Biochemist: Which surface of the target does the binder cover? The target is a DUF3143 domain-containing protein from Cyanobacteriota, and its partner is a 93-residue minibinder.

Target sequence: MPLLSPDAPLYNHTLPQIEQWLKDQGCQQDEAQPHCWHVQRPSWQAELSLDVEQITVRYIAASENRQDVQRSFKYSLSREDIEQAVFSGP

Starting binder: PKYEFEREGNRVVVKTEDGGEYYIYFGRKGDKAMVYLWVQSKGFLRLLKSEIDAKNLSDKEVLKKAAEYFSKKLKKTDKEKAKIIEAILAFLQ

Predicted starting complex, target first:
């Protein structure tokens, strides 16, 4: 399924397009909770959630105190902006 | 109104003439399924979720139970969306 232009708001993407975009970023969909995704990068890992009005990312044990760091991004932001903000890491 | 339907495994989708997209989908863990309704139109998203007993149910039967749940829940607050979910339920018969 082809993706829309990266400068289109994420909410202009269909659910399958968003799912394919996450797969292309190396994310794995949770089998029991398919709105939840996990990504493992060499220096960090995160859980992503497709929530009602926003995508939420939780970077696991990412703070100085080994606590999780959570950020949220409105679906009105472009896919490119969300991609850069999320996948550049904590 | 005309609807475009698609069913693929653990998911059913309907697209409406006004550009709305309605996904009912689920994931399984043991005898339970977490079921989701994703409602999307330009500038609007809403996710509803519930847990249902899915023991010995096919994917179609899980989707049917999910549609019944979401239709009932929406009838009190959004009759137009409830009609769209009833159309999904009819498609799954």
């Amino acid at each position: 399924m082809p993706l829309l232009s990266p400068d289109a708001p994420l909410y202009n993407h269909t659910l399958p397009q968003i799912e394919q975009w996450l797969k292309d970023q190396g994310c794995q969909q949770d089998e029991a909770q398919p709105h939840c995704w996990h990504v493992q990068r060499p220096s960090w890992q995160a859980e992503l959630s497709l929530d009602v009005e926003q995508i939420t990312v939780r970077y696991i044990a990412a703070s100085e105190n080994r606590q999780d760091v959570q950020r949220s991004f409105k679906y009105s932001l472009s896919r490119e902006d969300i991609e850069q903000a999320v996948f550049s890491g904590p | 109104p005309k609807y475009e339907f698609e069913r693929e495994g653990n998911r059913v989708v309907v697209k409406t003439e006004d550009g709305g997209e309605y996904y009912i989908y689920f994931g399984r863990k043991g005898d339970k399924a977490m079921v989701y309704l994703w409602v999307q139109s330009k500038g609007f998203l809403r996710l509803l979720k519930s847990e249902i007993d899915a023991k010995n149910l096919s994917d179609k039967e899980v989707l049917k139970k999910a549609a019944e749940y979401f239709s009932k829940k929406l009838k009190k607050t959004d009759k137009e969306k409830a009609k769209i979910i009833e159309a999904i339920l009819a498609f799954l018969q």

Structural biologist: The binder lays its strands across the target's Y11 to T14 loop, the helix bearing L15, P16 and E19, and the A32 to H35 loop, reaching L50 and Y75 as well. All structures and changes in binding here are predictions, not measurements. Each step mutates the working design, the best so far, and is compared with it.

Biochemist: What is the verdict on R7V with L47V: tighter, looser or the same?

Structural biologist: Tighter, by prediction, so both enter the working design. Binder L47 only grazes target H35, L50 and V52, whereas V47 rests against D51 and V52. A compact, strand-favoring valine may fit better there, though position 7, which has no steady target contact, could also contribute.

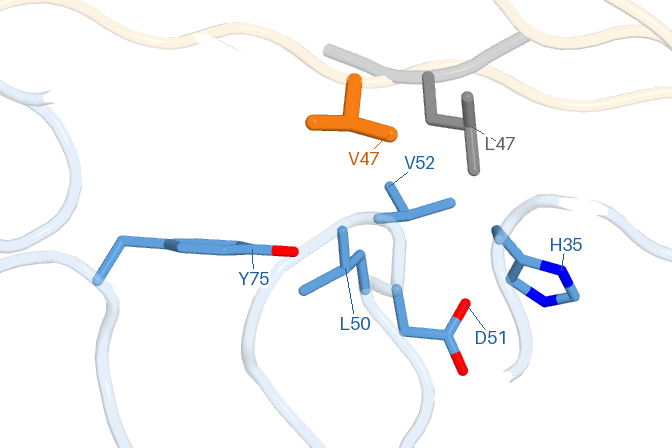
L47V beside target L50, D51 and V52, with the old side chain gray, the new one orange and target residues blue. Only one of the repeated predictions is pictured each time, with dashes for its possible hydrogen bonds; the text follows the consensus of the predictions, so the two can differ.

Biochemist: Could Y25L, Q40N and S41M weaken the interaction?

Structural biologist: Yes, they likely weaken it greatly. Binder Y25 touches target L15 and P34, but leucine reaches only P34. Q40 hydrogen-bonds to the backbone of target Y11, H13 and L15 and leans on T14; asparagine gives up L15 and T14. Position 41 skims target Y11 either way. Lost reach is a plausible cause.

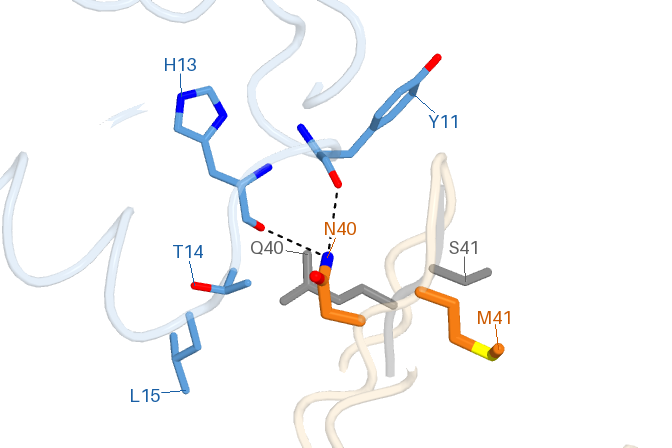
Q40N and S41M near target Y11, H13, T14 and L15.

Biochemist: Do V13S and G43F damage binding?

Structural biologist: No, predicted binding is about level, and the working design stands. The binder's loop trades a backbone hydrogen bond from G43 to target N12 for a phenyl ring against target Y11. Gains and losses elsewhere may also cancel. Binder position 13 makes no steady contact.

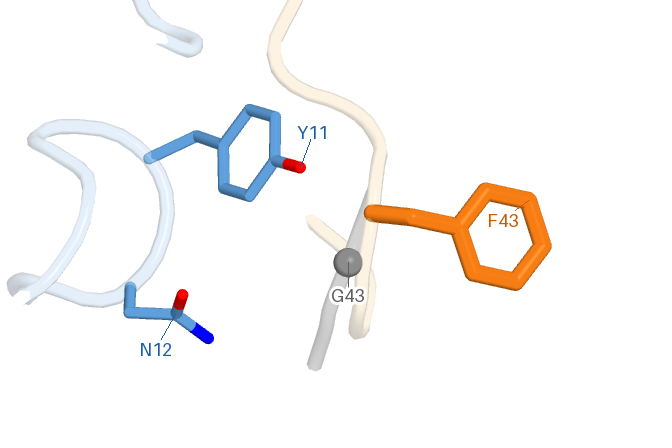
G43F beside target Y11 and N12.

Biochemist: Could Q40N with K73L give a tighter hold?

Structural biologist: No, the modelled hold is looser. Binder N40 keeps only the bond to target Y11, and position 73 lies off the interface. Asparagine offers the same amide on a shorter arm, probably too short to span this target loop.

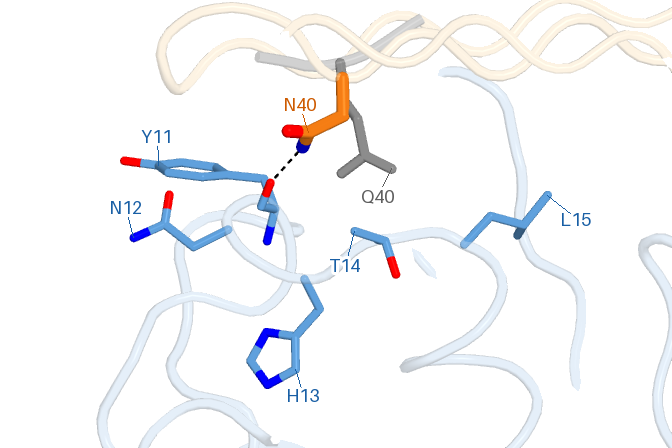
Q40N against the target stretch from Y11 to L15.

Biochemist: How do Q40M, G43H and R46K come out?

Structural biologist: Much looser, in the prediction. Binder M40 still touches target T14 but has no amide to bond with the backbone. H43 forfeits the bond to target N12 and hardly meets Y11, while position 46 has no steady partner. Length alone seems insufficient at 40.

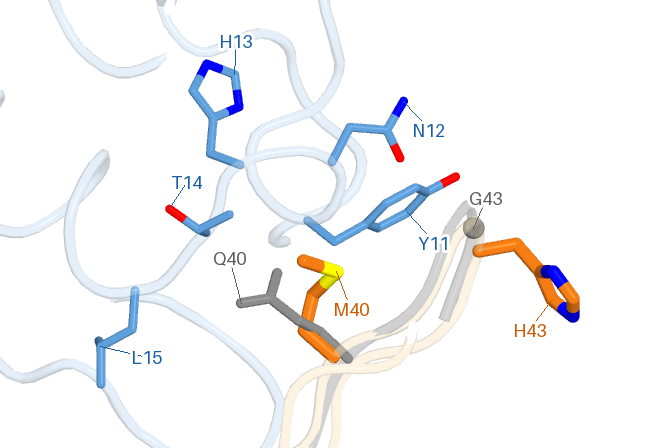
Q40M and G43H near target Y11, N12, H13 and T14.

Biochemist: Might R28H with Q40D weaken the interaction?

Structural biologist: Yes, a large loss is expected. Binder position 28 stays at the fringe of target E31 and A32. D40 loses glutamine's backbone bonds and merely brushes target Y11 and H13. Aspartate is short and cannot donate to backbone carbonyls, which may explain it.

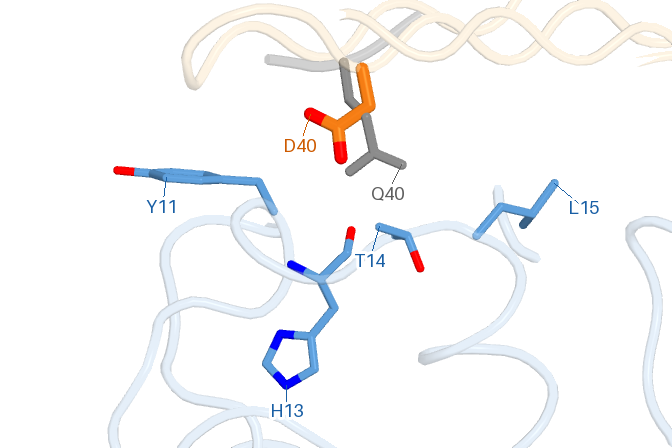
Q40D near target Y11, H13, T14 and L15.

Biochemist: Is binding harmed by M34N, W38Y and G43F?

Structural biologist: No, predicted binding improves, and all three are carried forward. Binder N34 bonds to the backbone of target A32, which methionine only grazes. Y38 gives up tryptophan's contacts with target L50 and Y75, keeps L15 and I18, adds T14 and bonds to the H13 backbone, as binder Q40 lets go of the H13 and L15 backbone. F43 again exchanges the target N12 bond for Y11 contact. The new polar contacts may help, but no mutation is isolated.

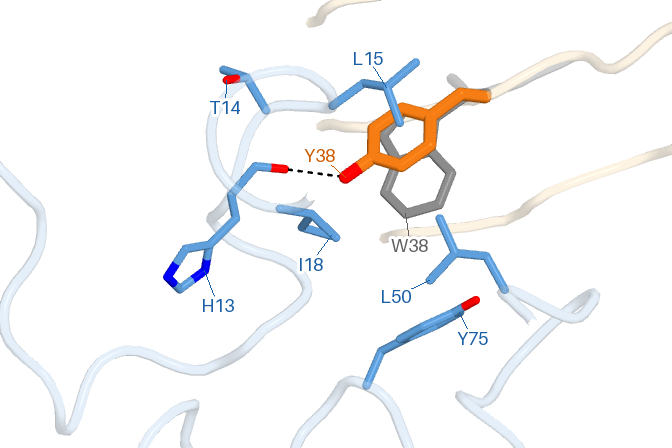
W38Y among target H13, T14, L15, I18, L50 and Y75.

Biochemist: Would F26M with V47Y tighten the hold?

Structural biologist: No, the predicted hold is far looser, with no reliable placement of the binder. In the working design, F26 skims target P34, while V47 sits against target L50 and pairs backbone to backbone with V52. Tyrosine might crowd that pairing, or losing F26 might unsettle the fold.

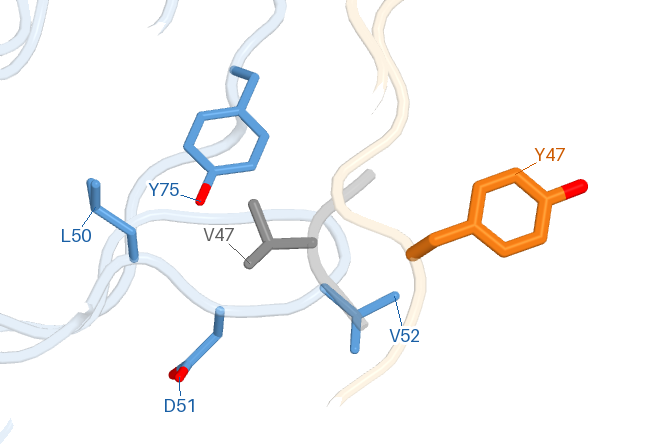
V47Y near target L50, D51, V52 and Y75.

Biochemist: Tighter, looser or the same with Y25V and K49S?

Structural biologist: Looser, as modelled. Binder V25 keeps target P34 but loses L15, as leucine does, and binder Y36 loses its hydrogen bond to target H35. Position 49 remains marginal to H35. The tyrosine ring appears to bridge a gap that smaller side chains cannot.

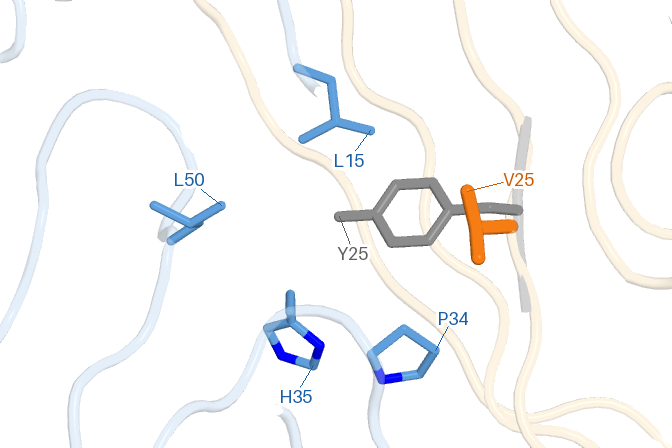
Y25V near target L15, P34 and H35.

Biochemist: Could Y22F, Y25L and S71A weaken things?

Structural biologist: Yes, likely by a lot. Binder positions 22 and 71 have no steady target contact. L25 again misses target L15, and binder Y38 loses target H13, T14 and I18 while gaining L50. Y25 may help position its neighbor.

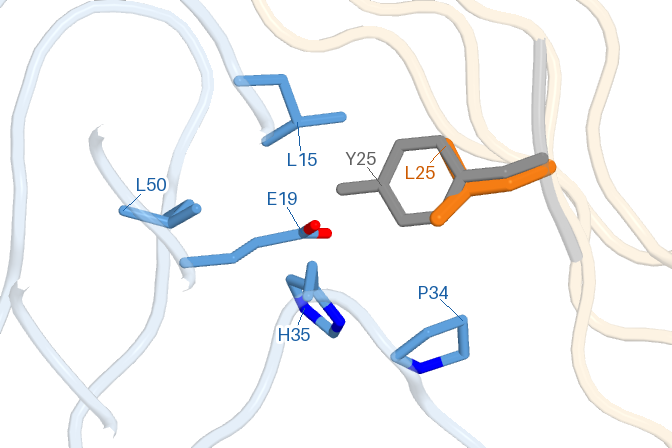
Y25L near target L15, P34 and L50.

Biochemist: Does binding suffer with S41M and K49D?

Structural biologist: It does, severely, by prediction. The binder loses only faint contacts at these positions, with target Y11 and H35 respectively, which hardly explains so much. The effect may be indirect, since binder Y36 and Y38 lose their bonds to target H35 and H13.

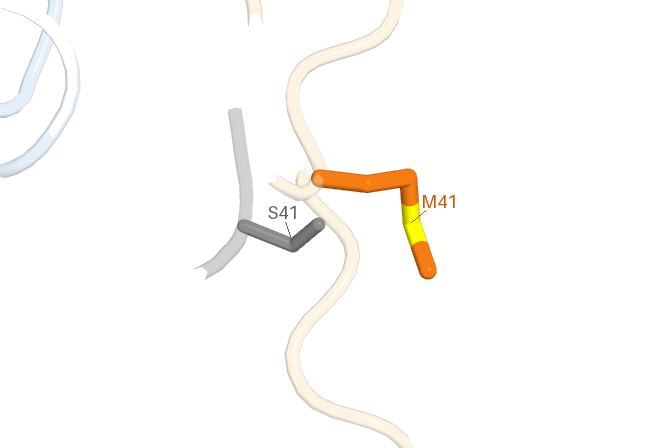
S41M, with no target residue close enough to be drawn.

Biochemist: Could R28I with F43N give a firmer hold?

Structural biologist: Yes, a firmer hold is predicted, and both join the working design. Binder N43 keeps phenylalanine's contact with target Y11 and bonds to N12 through both backbone and side chain. A small amide seems to suit this polar loop. I28, like arginine, only brushes target E31 and A32, though it could matter to the fold.

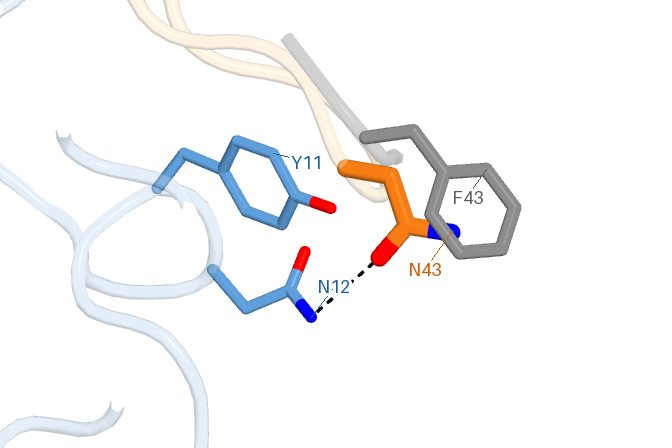
F43N beside target Y11 and N12.

Biochemist: What is the verdict on R11K with Y23D?

Structural biologist: Far looser, computationally. Binder R11 forms a salt bridge with target E19 that lysine does not keep. Y23 covers target L15 and P16, whereas aspartate scarcely reaches L15 and puts charge by a nonpolar patch. Either could be costly, and binder N43 also loses its bonds to target N12.

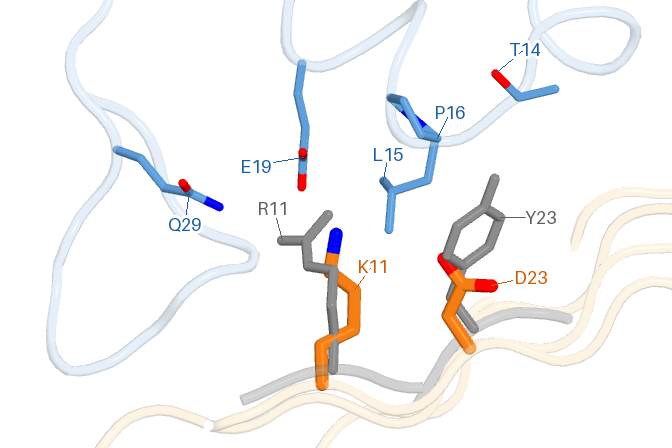
Y23D and R11K near target L15, P16 and E19.

Biochemist: Might K29I, Y36H and L45V weaken the interaction?

Structural biologist: Yes, a sharp drop is expected. Binder H36 keeps target P34 and the H35 bond but loses Q33. V45 still meets target Y11 and Y75, and position 29 still grazes A32. These modest changes explain little, although binder Y38, N43 and R46 each shed contact too.

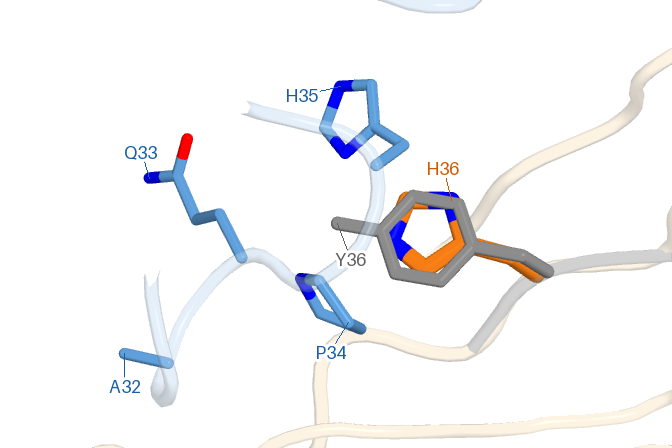
Y36H beside target Q33, P34 and H35.

Biochemist: Do Y38P and F44M damage binding?

Structural biologist: They do, heavily, in the model. Binder P38 retains target L15 but loses T14 and the H13 backbone bond, and proline probably disturbs its own strand. Position 44 only skims target Y11 in either form.

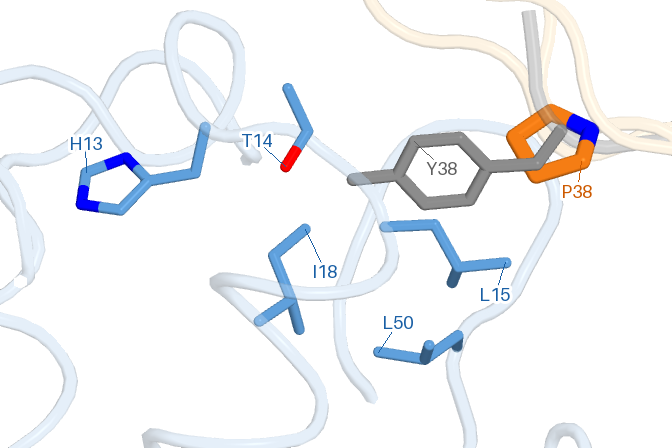
Y38P near target H13, T14 and L15.

Biochemist: Would Y38E with K49F strengthen the hold?

Structural biologist: No, the computed hold is far weaker. Binder E38 also keeps only target L15, and its charge likely sits poorly in these largely nonpolar surroundings. F49 loses lysine's faint contact with target H35.

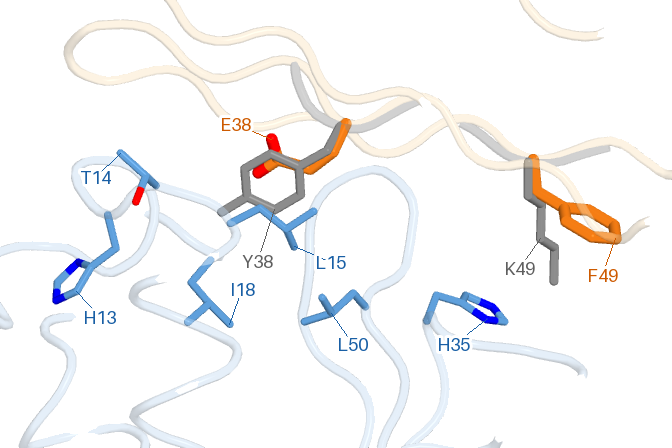
Y38E and K49F near target H13, T14, L15 and H35.

Biochemist: And E21S with G27Y: tighter, looser or the same?

Structural biologist: Much looser, by prediction, and the binder's position becomes uncertain. Binder E21 ordinarily rests on target T14, and G27 lies close to target E31, A32 and P34. Tyrosine may find no room there, but with no trustworthy structure that is a guess.

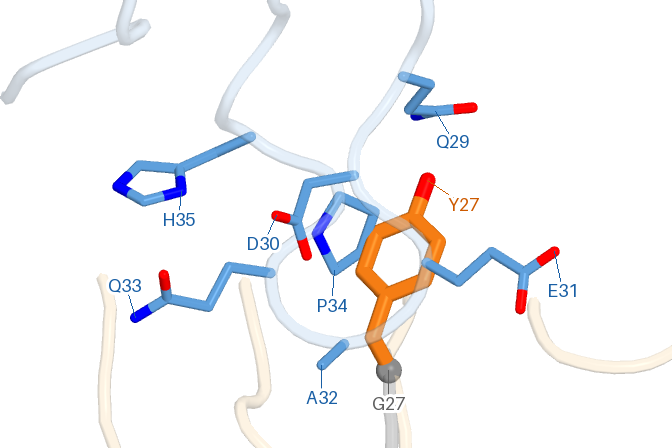
G27Y laid onto the earlier design's pose, near target E31, A32 and P34.

Biochemist: Could Y38W with V47L weaken the interaction?

Structural biologist: Yes, it likely does. Both restore starting residues. Binder W38 contacts target L15, I18 and L50 but loses T14 and the H13 bond. L47 keeps the backbone pairing with target V52 but shifts from L50 to H35 and D51. Extra bulk does not seem to compensate.

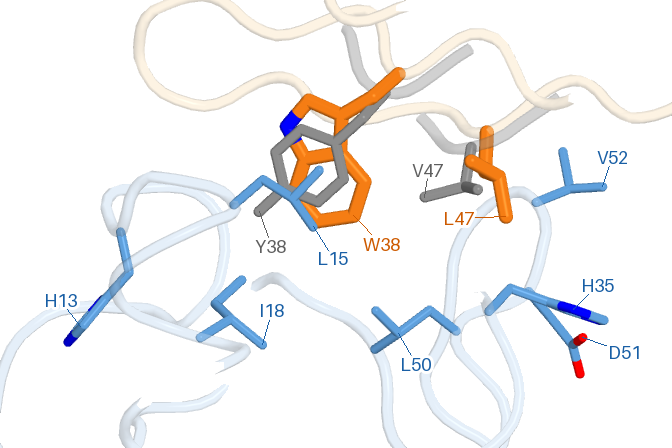
Y38W and V47L near target H13, L15, H35, L50 and V52.

Biochemist: Do R11M, I28A and R46M harm binding?

Structural biologist: They do; predicted binding suffers. The binder loses the salt bridges from R11 to target E19 and from R46 to target E53, leaving uncharged methionines that just graze L15 and V52. Position 28 stays peripheral. Lost charge pairing is the likeliest reason.

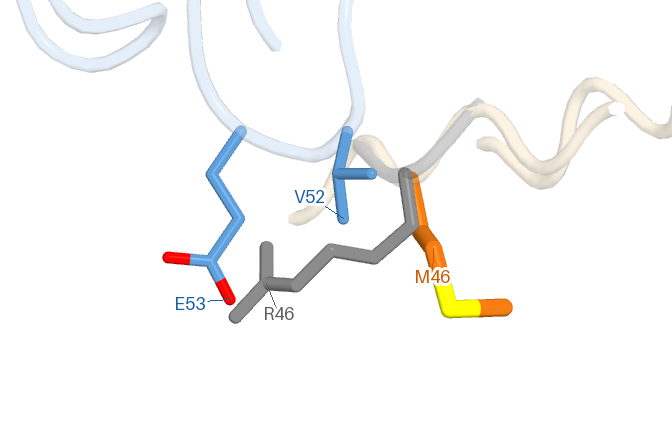
R46M beside target V52 and E53.

Biochemist: Which design comes out best overall?

Structural biologist: The one carrying R7V, R28I, M34N, W38Y, G43N and L47V. It is predicted to bind far better than the start, with a confidently modelled interface.

Final binder: PKYEFEVEGNRVVVKTEDGGEYYIYFGIKGDKANVYLYVQSKNFLRVLKSEIDAKNLSDKEVLKKAAEYFSKKLKKTDKEKAKIIEAILAFLQ

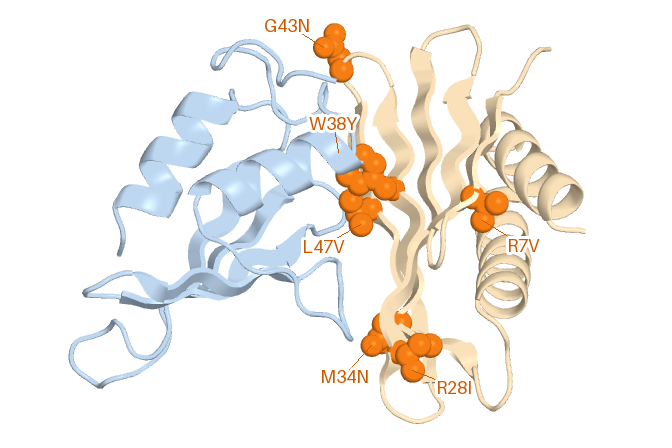
The final complex, with the target pale blue, the binder pale orange and side chains that differ from the start as orange spheres.

Biochemist: So what does this target want from a binder?

Structural biologist: The predictions favor tyrosines at the center: binder Y23 over target L15 and P16, Y25 bridging L15 and P34, Y36 along Q33 to H35, and Y38 touching L15 while bonding to the H13 backbone. They favor amides facing the target's loops, with binder Q40 at the Y11 backbone, N43 at N12 and N34 at the A32 backbone. Compact binder V47 pairs with target V52, L45 meets target Y11 and Y75, and E21 rests on target T14. Arginines at binder positions 11 and 46 answer target E19 and E53.

They disfavor shortening Q40 or removing its amide, shrinking Y25, putting acid or proline in place of the central tyrosines, giving up the arginines, and possibly adding bulk at binder positions 27 or 47. Because the mutations come in groups, these preferences are inferences, best supported where they recur, as at 25, 38 and 40.